# Substitutions in a minibinder for a putative mercuric reductase

The binder covers a surface formed by two helices and their neighboring loops on a putative mercuric reductase from Eubacteriales. Acidic side chains line much of this face, with nonpolar residues between them and a histidine and a pair of cysteines toward one end.

Target sequence, which may be one domain of the protein: MRKKLLVDGMTCMNCVRHLKEALEEDIQGVNVIEVSLEGKYALVDVDETVSKDMLKEVVEDLGYELKGIE

Starting minibinder, 75 residues long: SPPPEYFNYAKFFAELGAPGLPPVPAHEVEEFRVYRENGEYYARIIARGRTYVVRVPEEERERAERLERYWRRAQ

Predicted complex (target, then binder):
Amino acid sequence: MRKKLLVDGMTCMNCVRHLKEALEEDIQGVNVIEVSLEGKYALVDVDETVSKDMLKEVVEDLGYELKGIE
Amino acid sequence: SPPPEYFNYAKFFAELGAPGLPPVPAHEVEEFRVYRENGEYYARIIARGRTYVVRVPEEERERAERLERYWRRAQ
């Protein structure tokens, strides 16, 4: 299932790298298709086992804000 | 110089009962380690020459270990 994570607080390409690594390596069942610094989003494919709470905790522990999921 | 990378260490420590850790960028964290001692889990941060330790309940262990990985990936 493809989801668009709306993320605020990414300020540089290191932020993009950290978000991609965390989503793919620290959550089972997430594949990152694209992270856009300018667009303030991460486009991901997620398995049905992946909860919104898991996504939120990972993103917010990096110091970013999960504004929504589309 | 590159912008500082802040991870939510201070919020995590405060939630576990150790609110004295200020917001600290990853490059100012000298050590972050999750370890077991006497059957309990702890997280230790050394930053700016000061040591902060909090006991980590089992339900928070994976989160603590993830924050340790965030720090390690930023080195």

The binder meets this surface with a loop near its N terminus and with its second helix. All structures here are computed, and every statement about binding rests on a prediction for the interface, not on a measurement. Each variant changes one binder residue and is compared with the baseline, the best design so far, which at first is the starting design.

## 1. N8→R

Binder loop residue N8 rests against target D61 and hydrogen-bonds to the backbone of target E60, while its own backbone bonds to that of D61. What does arginine do here?

It is predicted to impair binding severely, and the binder has no reliable placement. Although the target is acidic nearby, arginine may be too long to reproduce asparagine's close fit.

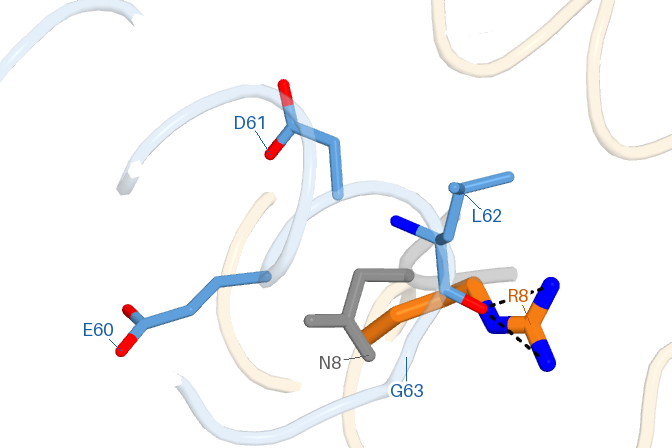
N8→R is shown with the old side chain in gray, the new one in orange, and target E60, D61, L62 and G63 in blue. Dashes in these pictures mark polar contacts in a single prediction; the text counts only contacts that most of the models share.

## 2. N8→K

How does lysine fare in place of the same asparagine, beside target E60 and D61?

Predicted affinity is much lower, and the complex is uncertain. Both long cations are unfavorable, which suggests that a short polar group able to bond to the target's backbone matters more here than opposite charge.

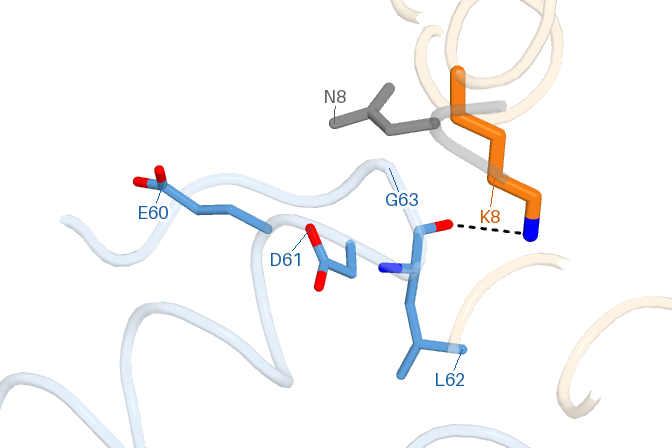
N8→K is shown with target E60, D61, L62 and G63.

## 3. Y70→R

On the binder's second helix, Y70 lies against target A22, D61 and L62 and hydrogen-bonds to the backbone of V58. What happens when it becomes arginine?

The variant is predicted to bind far more weakly, with no dependable pose. Arginine can donate hydrogen bonds, but its flexible, charged side chain probably suits this partly nonpolar site less well than a ring.

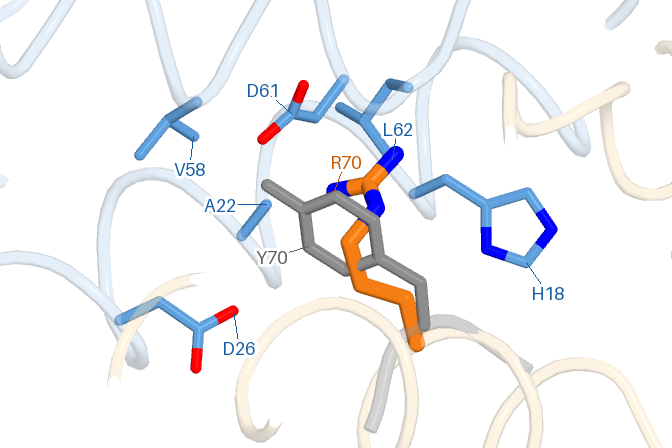
Y70→R is overlaid on the baseline pose near target A22, V58, D61 and L62.

## 4. Y70→L

Can leucine take over from binder Y70 against target A22, V58, D61 and L62?

The substitution is expected to reduce affinity greatly and leaves the binding geometry unresolved. Nonpolar character alone seems insufficient, as leucine has neither tyrosine's reach nor its hydroxyl.

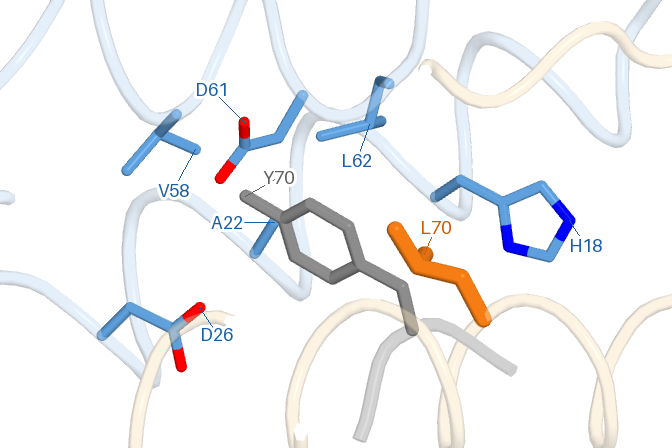
Y70→L is shown among target H18, A22, D26, V58, D61 and L62.

## 5. Y70→H

What if histidine, another polar ring, replaces the tyrosine that reaches the backbone of target V58?

This is computed to be strongly unfavorable, and no trustworthy pose emerges. The smaller ring may be unable to pack and hydrogen-bond at once, though the variants at this position do not separate those roles.

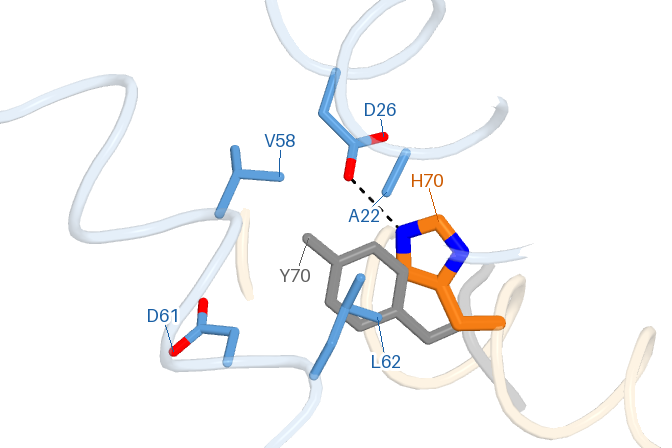
Y70→H appears with target A22, D26, V58, D61 and L62.

## 6. F7→P

Binder F7, in the loop, leans on target H18 and L62. What is the effect of proline there?

Predicted affinity is far lower, and the binder's position is unclear. Proline removes the aromatic ring and restricts the backbone, so lost packing, a reshaped loop or both could be responsible.

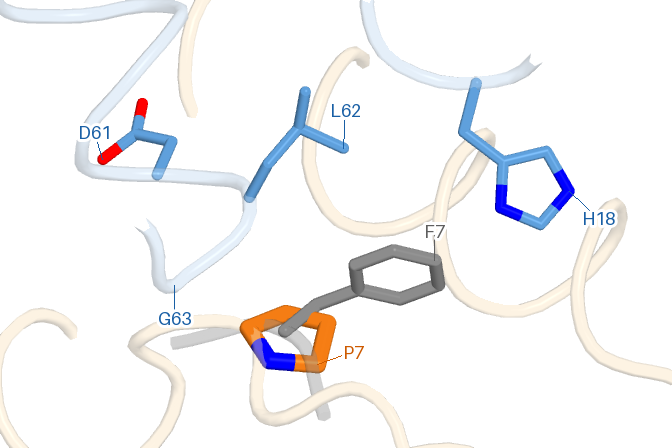
F7→P is shown beside target H18, D61, L62 and G63.

## 7. E5→Y

Binder loop residue E5 hydrogen-bonds to target N14 and H18 and also lies against H18. How does tyrosine compare?

It is predicted to impair binding sharply, with no reliable contacts to inspect. The bulky, rigid ring may fit poorly in the space that glutamate occupies.

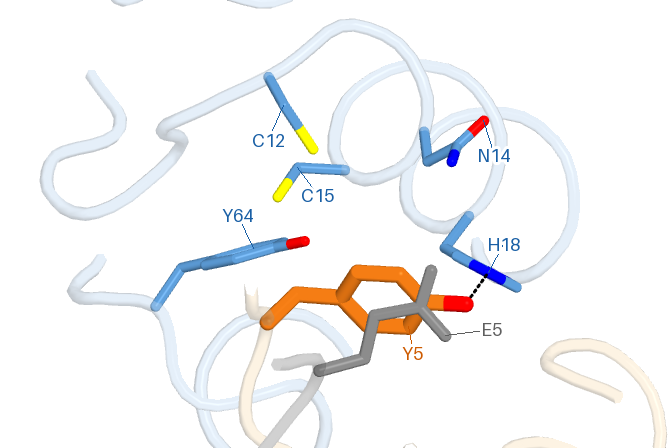
E5→Y is shown with target C12, N14, C15, H18 and Y64.

## 8. R63→A

In the binder's second helix, R63 touches target E57 and forms salt bridges with E57 and D61. What follows from a change to alanine?

The variant is predicted to bind much more weakly and cannot be placed with confidence. Alanine is short and uncharged, so losing the salt bridges is the likely cause.

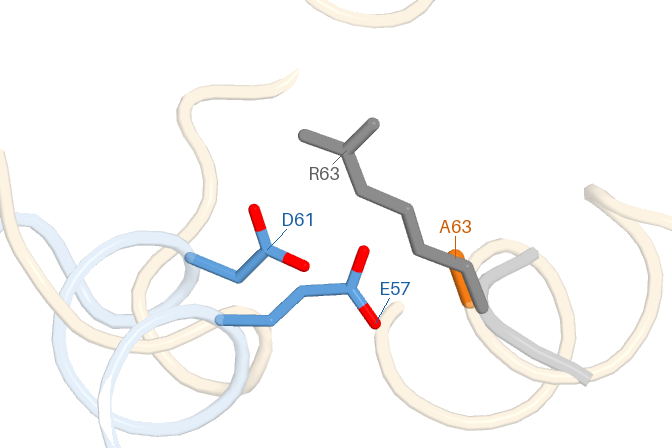
R63→A is overlaid on the baseline pose beside target E57 and D61.

## 9. L67→G

Binder L67, a turn farther along the helix, sits against target D61. What does glycine do in its place?

Glycine is expected to reduce affinity substantially, and the modelled arrangement is uncertain. It removes the side chain and tends to destabilize helices, so the cost may extend to neighboring contacts.

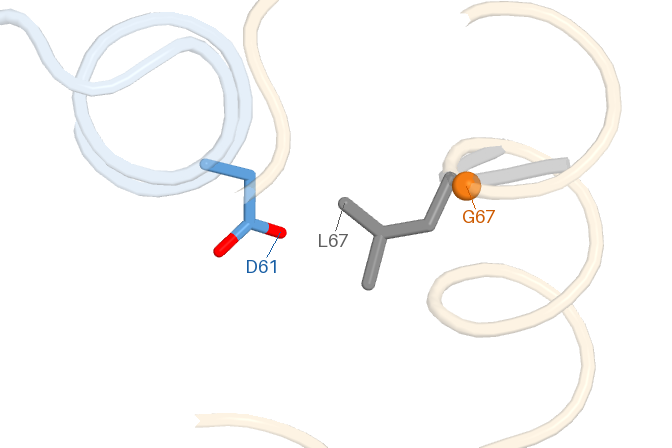
L67→G is laid onto the baseline pose next to target D61.

## 10. R66→V

From the same helix, binder R66 contacts target D26, E57 and V58 and makes salt bridges with E57 and D61. How does valine fare?

The substitution is computed to be highly unfavorable, with no well-defined complex. Valine cannot pair with the acids, and its branching near the backbone suits helices poorly; either could contribute.

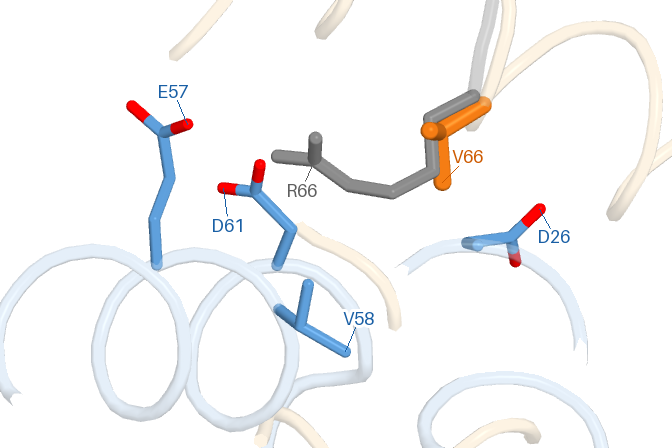
R66→V is overlaid on the baseline pose with target D26, E57, V58 and D61.

## 11. R69→P

Binder R69, also in the second helix, forms a salt bridge with target D26. What happens with proline?

Predicted affinity is much lower, and the pose is unreliable. Proline both removes the charge and disrupts helical hydrogen bonding, so the result cannot be assigned to the salt bridge alone.

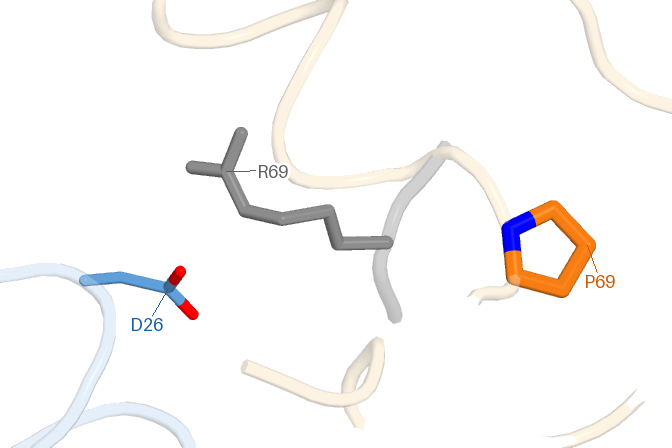
R69→P is laid onto the baseline pose beside target D26.

## 12. R69→E

What if glutamate replaces the arginine paired with target D26?

This is predicted to impair binding greatly, leaving no credible placement. Glutamate is comfortable in helices, so the likelier explanation is that attraction to D26 turns into repulsion. The starting design remains the baseline.

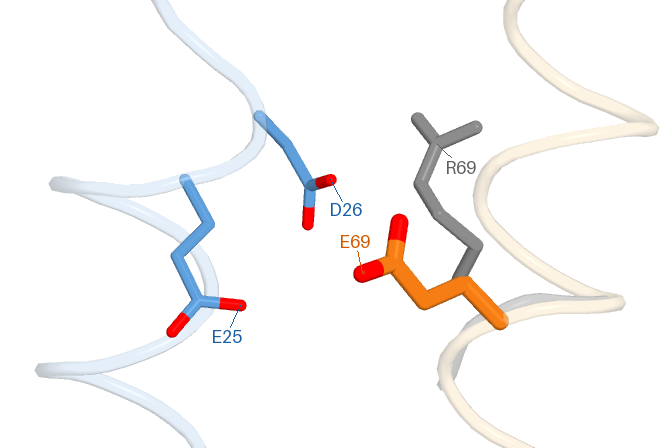
R69→E is overlaid on the baseline pose with target E25 and D26.

## 13. E5→L

How does leucine fare in place of binder E5, the loop residue hydrogen-bonded to target N14 and H18?

It is expected to enhance affinity, and E5→L joins the baseline. L5 gives up the hydrogen bonds and nestles against target C15 and H18. Given the result with tyrosine, the site seems to favor a nonpolar side chain of moderate size.

Elsewhere, binder F7 loses contact with target H18, binder N8 loses its bond to the backbone of target E60, and the binder's own E60 comes near the similarly charged target E57. The new packing may outweigh these apparent costs. That N8 bond also appears dispensable, so size may better explain the earlier results at position 8.

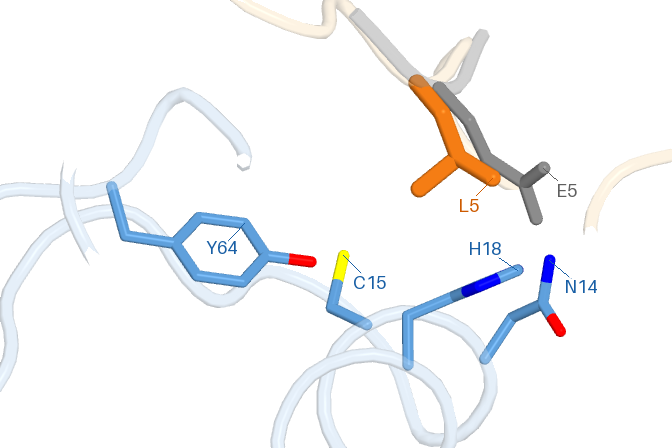
E5→L is shown with target N14, C15, H18 and Y64.

## 14. R69→E

With L5 in place, binder R69 still pairs with target D26. What does glutamate do in this setting?

The variant is predicted to bind far more weakly than the new baseline, again without a dependable pose. The same result in both backgrounds supports the inference that this acidic patch repels a negative side chain.

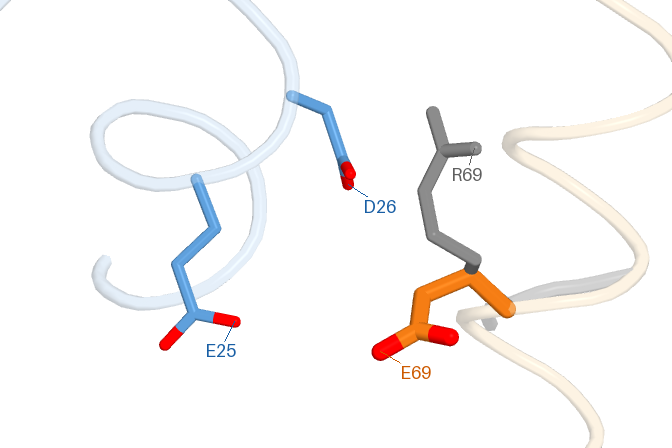
R69→E is laid onto the baseline pose near target E25 and D26.

## 15. Y6→F

Binder loop residue Y6 only grazes target L62 and G63. What comes of removing its hydroxyl by substituting phenylalanine?

Predicted affinity is much lower. F6 makes the same glancing contact. Binder R63 loses its salt bridge to target E57, but binder N8 regains its bond to the backbone of target E60, and binder E60 is no longer close to target E57. The lost bridge may contribute, but these mixed changes do not clearly explain so large an effect.

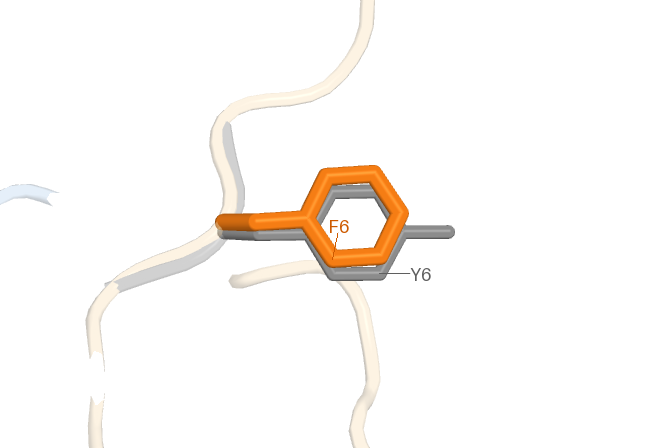
Y6→F is shown with no target residue near enough to be drawn.

## 16. A74→R

Near the end of the second helix, binder A74 just brushes target H18. How does arginine compare?

It is computed to be very unfavorable, and the binder's placement becomes doubtful. Alanine's marginal contact explains little, though a long, charged side chain might crowd the area around H18.

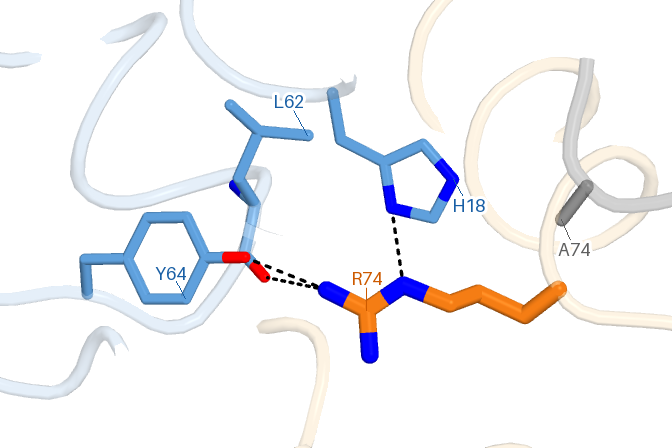
A74→R appears with target H18, L62 and Y64.

## 17. P3→H

Binder P3, early in the loop, rests on target C12. What is the effect of histidine there?

The variant is predicted to bind more tightly, and P3→H joins E5→L in the baseline. H3 keeps the contact with target C12 and also reaches T11. The broader packing plausibly accounts for the gain, although a freer backbone could help too.

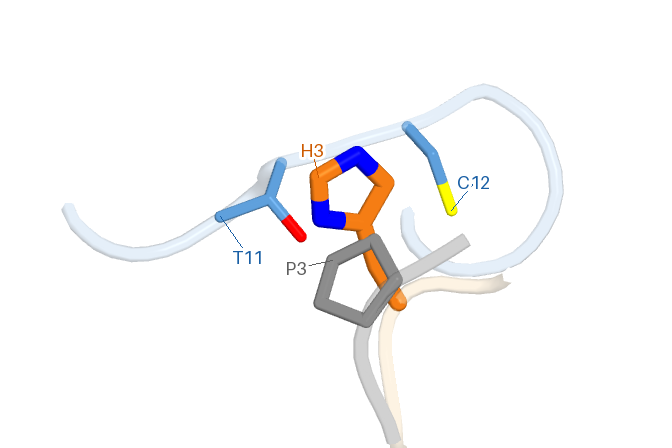
P3→H is shown beside target T11 and C12.

## 18. Y70→R

Binder Y70 still contacts target A22, D61 and L62 and bonds to the backbone of V58. How does arginine fare alongside H3 and L5?

It is expected to reduce affinity sharply, with no convincing pose, so Y70 stays. The loop substitutions apparently cannot make up for tyrosine's packing and hydrogen bond.

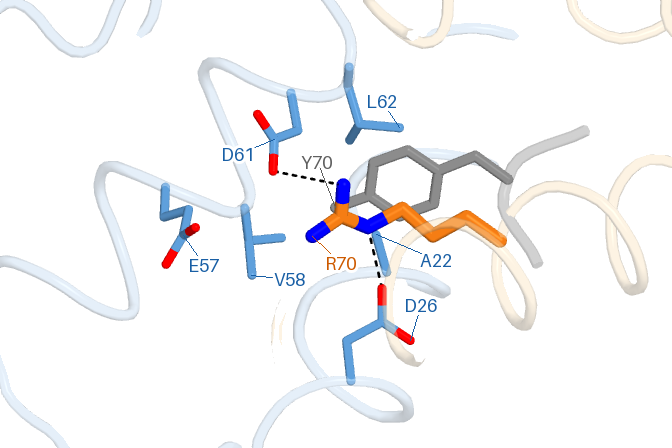
Y70→R is shown among target A22, D26, E57, V58, D61 and L62.

## The resulting design

The best design carries P3→H and E5→L. Its predicted affinity is far higher than that of the starting design, and its interface is modelled with confidence.

Final sequence: SPHPLYFNYAKFFAELGAPGLPPVPAHEVEEFRVYRENGEYYARIIARGRTYVVRVPEEERERAERLERYWRRAQ

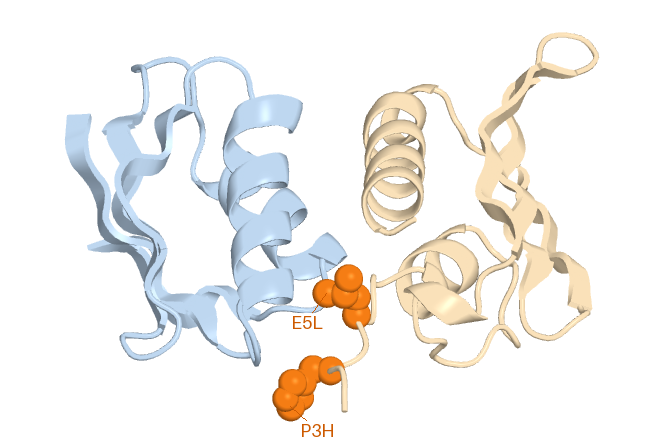
The final complex shows the target in pale blue and the binder in pale orange, with the side chains from P3→H and E5→L as orange spheres.

## What this target wants from a binder

The predictions favor a helix that presents arginines to the target's acids: binder R63 and R66 toward target E57 and D61, and binder R69 toward target D26. Binder R73 also pairs with D26, though no variant tests it. Among these charges, position 70 favors tyrosine, which combines packing against target A22 and L62 with a bond to the backbone of V58. Leucine is preferred to glycine at 67, and alanine to arginine at 74.

In the binder's loop, the predictions favor histidine at 3 against target T11 and C12, leucine at 5 against C15 and H18, phenylalanine at 7 against L62, and a compact asparagine at 8 beside D61. Tyrosine is preferred to phenylalanine at 6 despite its slight contact.

The predictions argue against removing or reversing the tested arginine charges, replacing Y70 with arginine, leucine or histidine, and putting proline or glycine at the contact positions where they are tried. They also disfavor a bulky tyrosine at 5 and long cations at 8 or 74. Even on this acidic surface, positive charge appears useful only where the side chain fits and can reach a partner.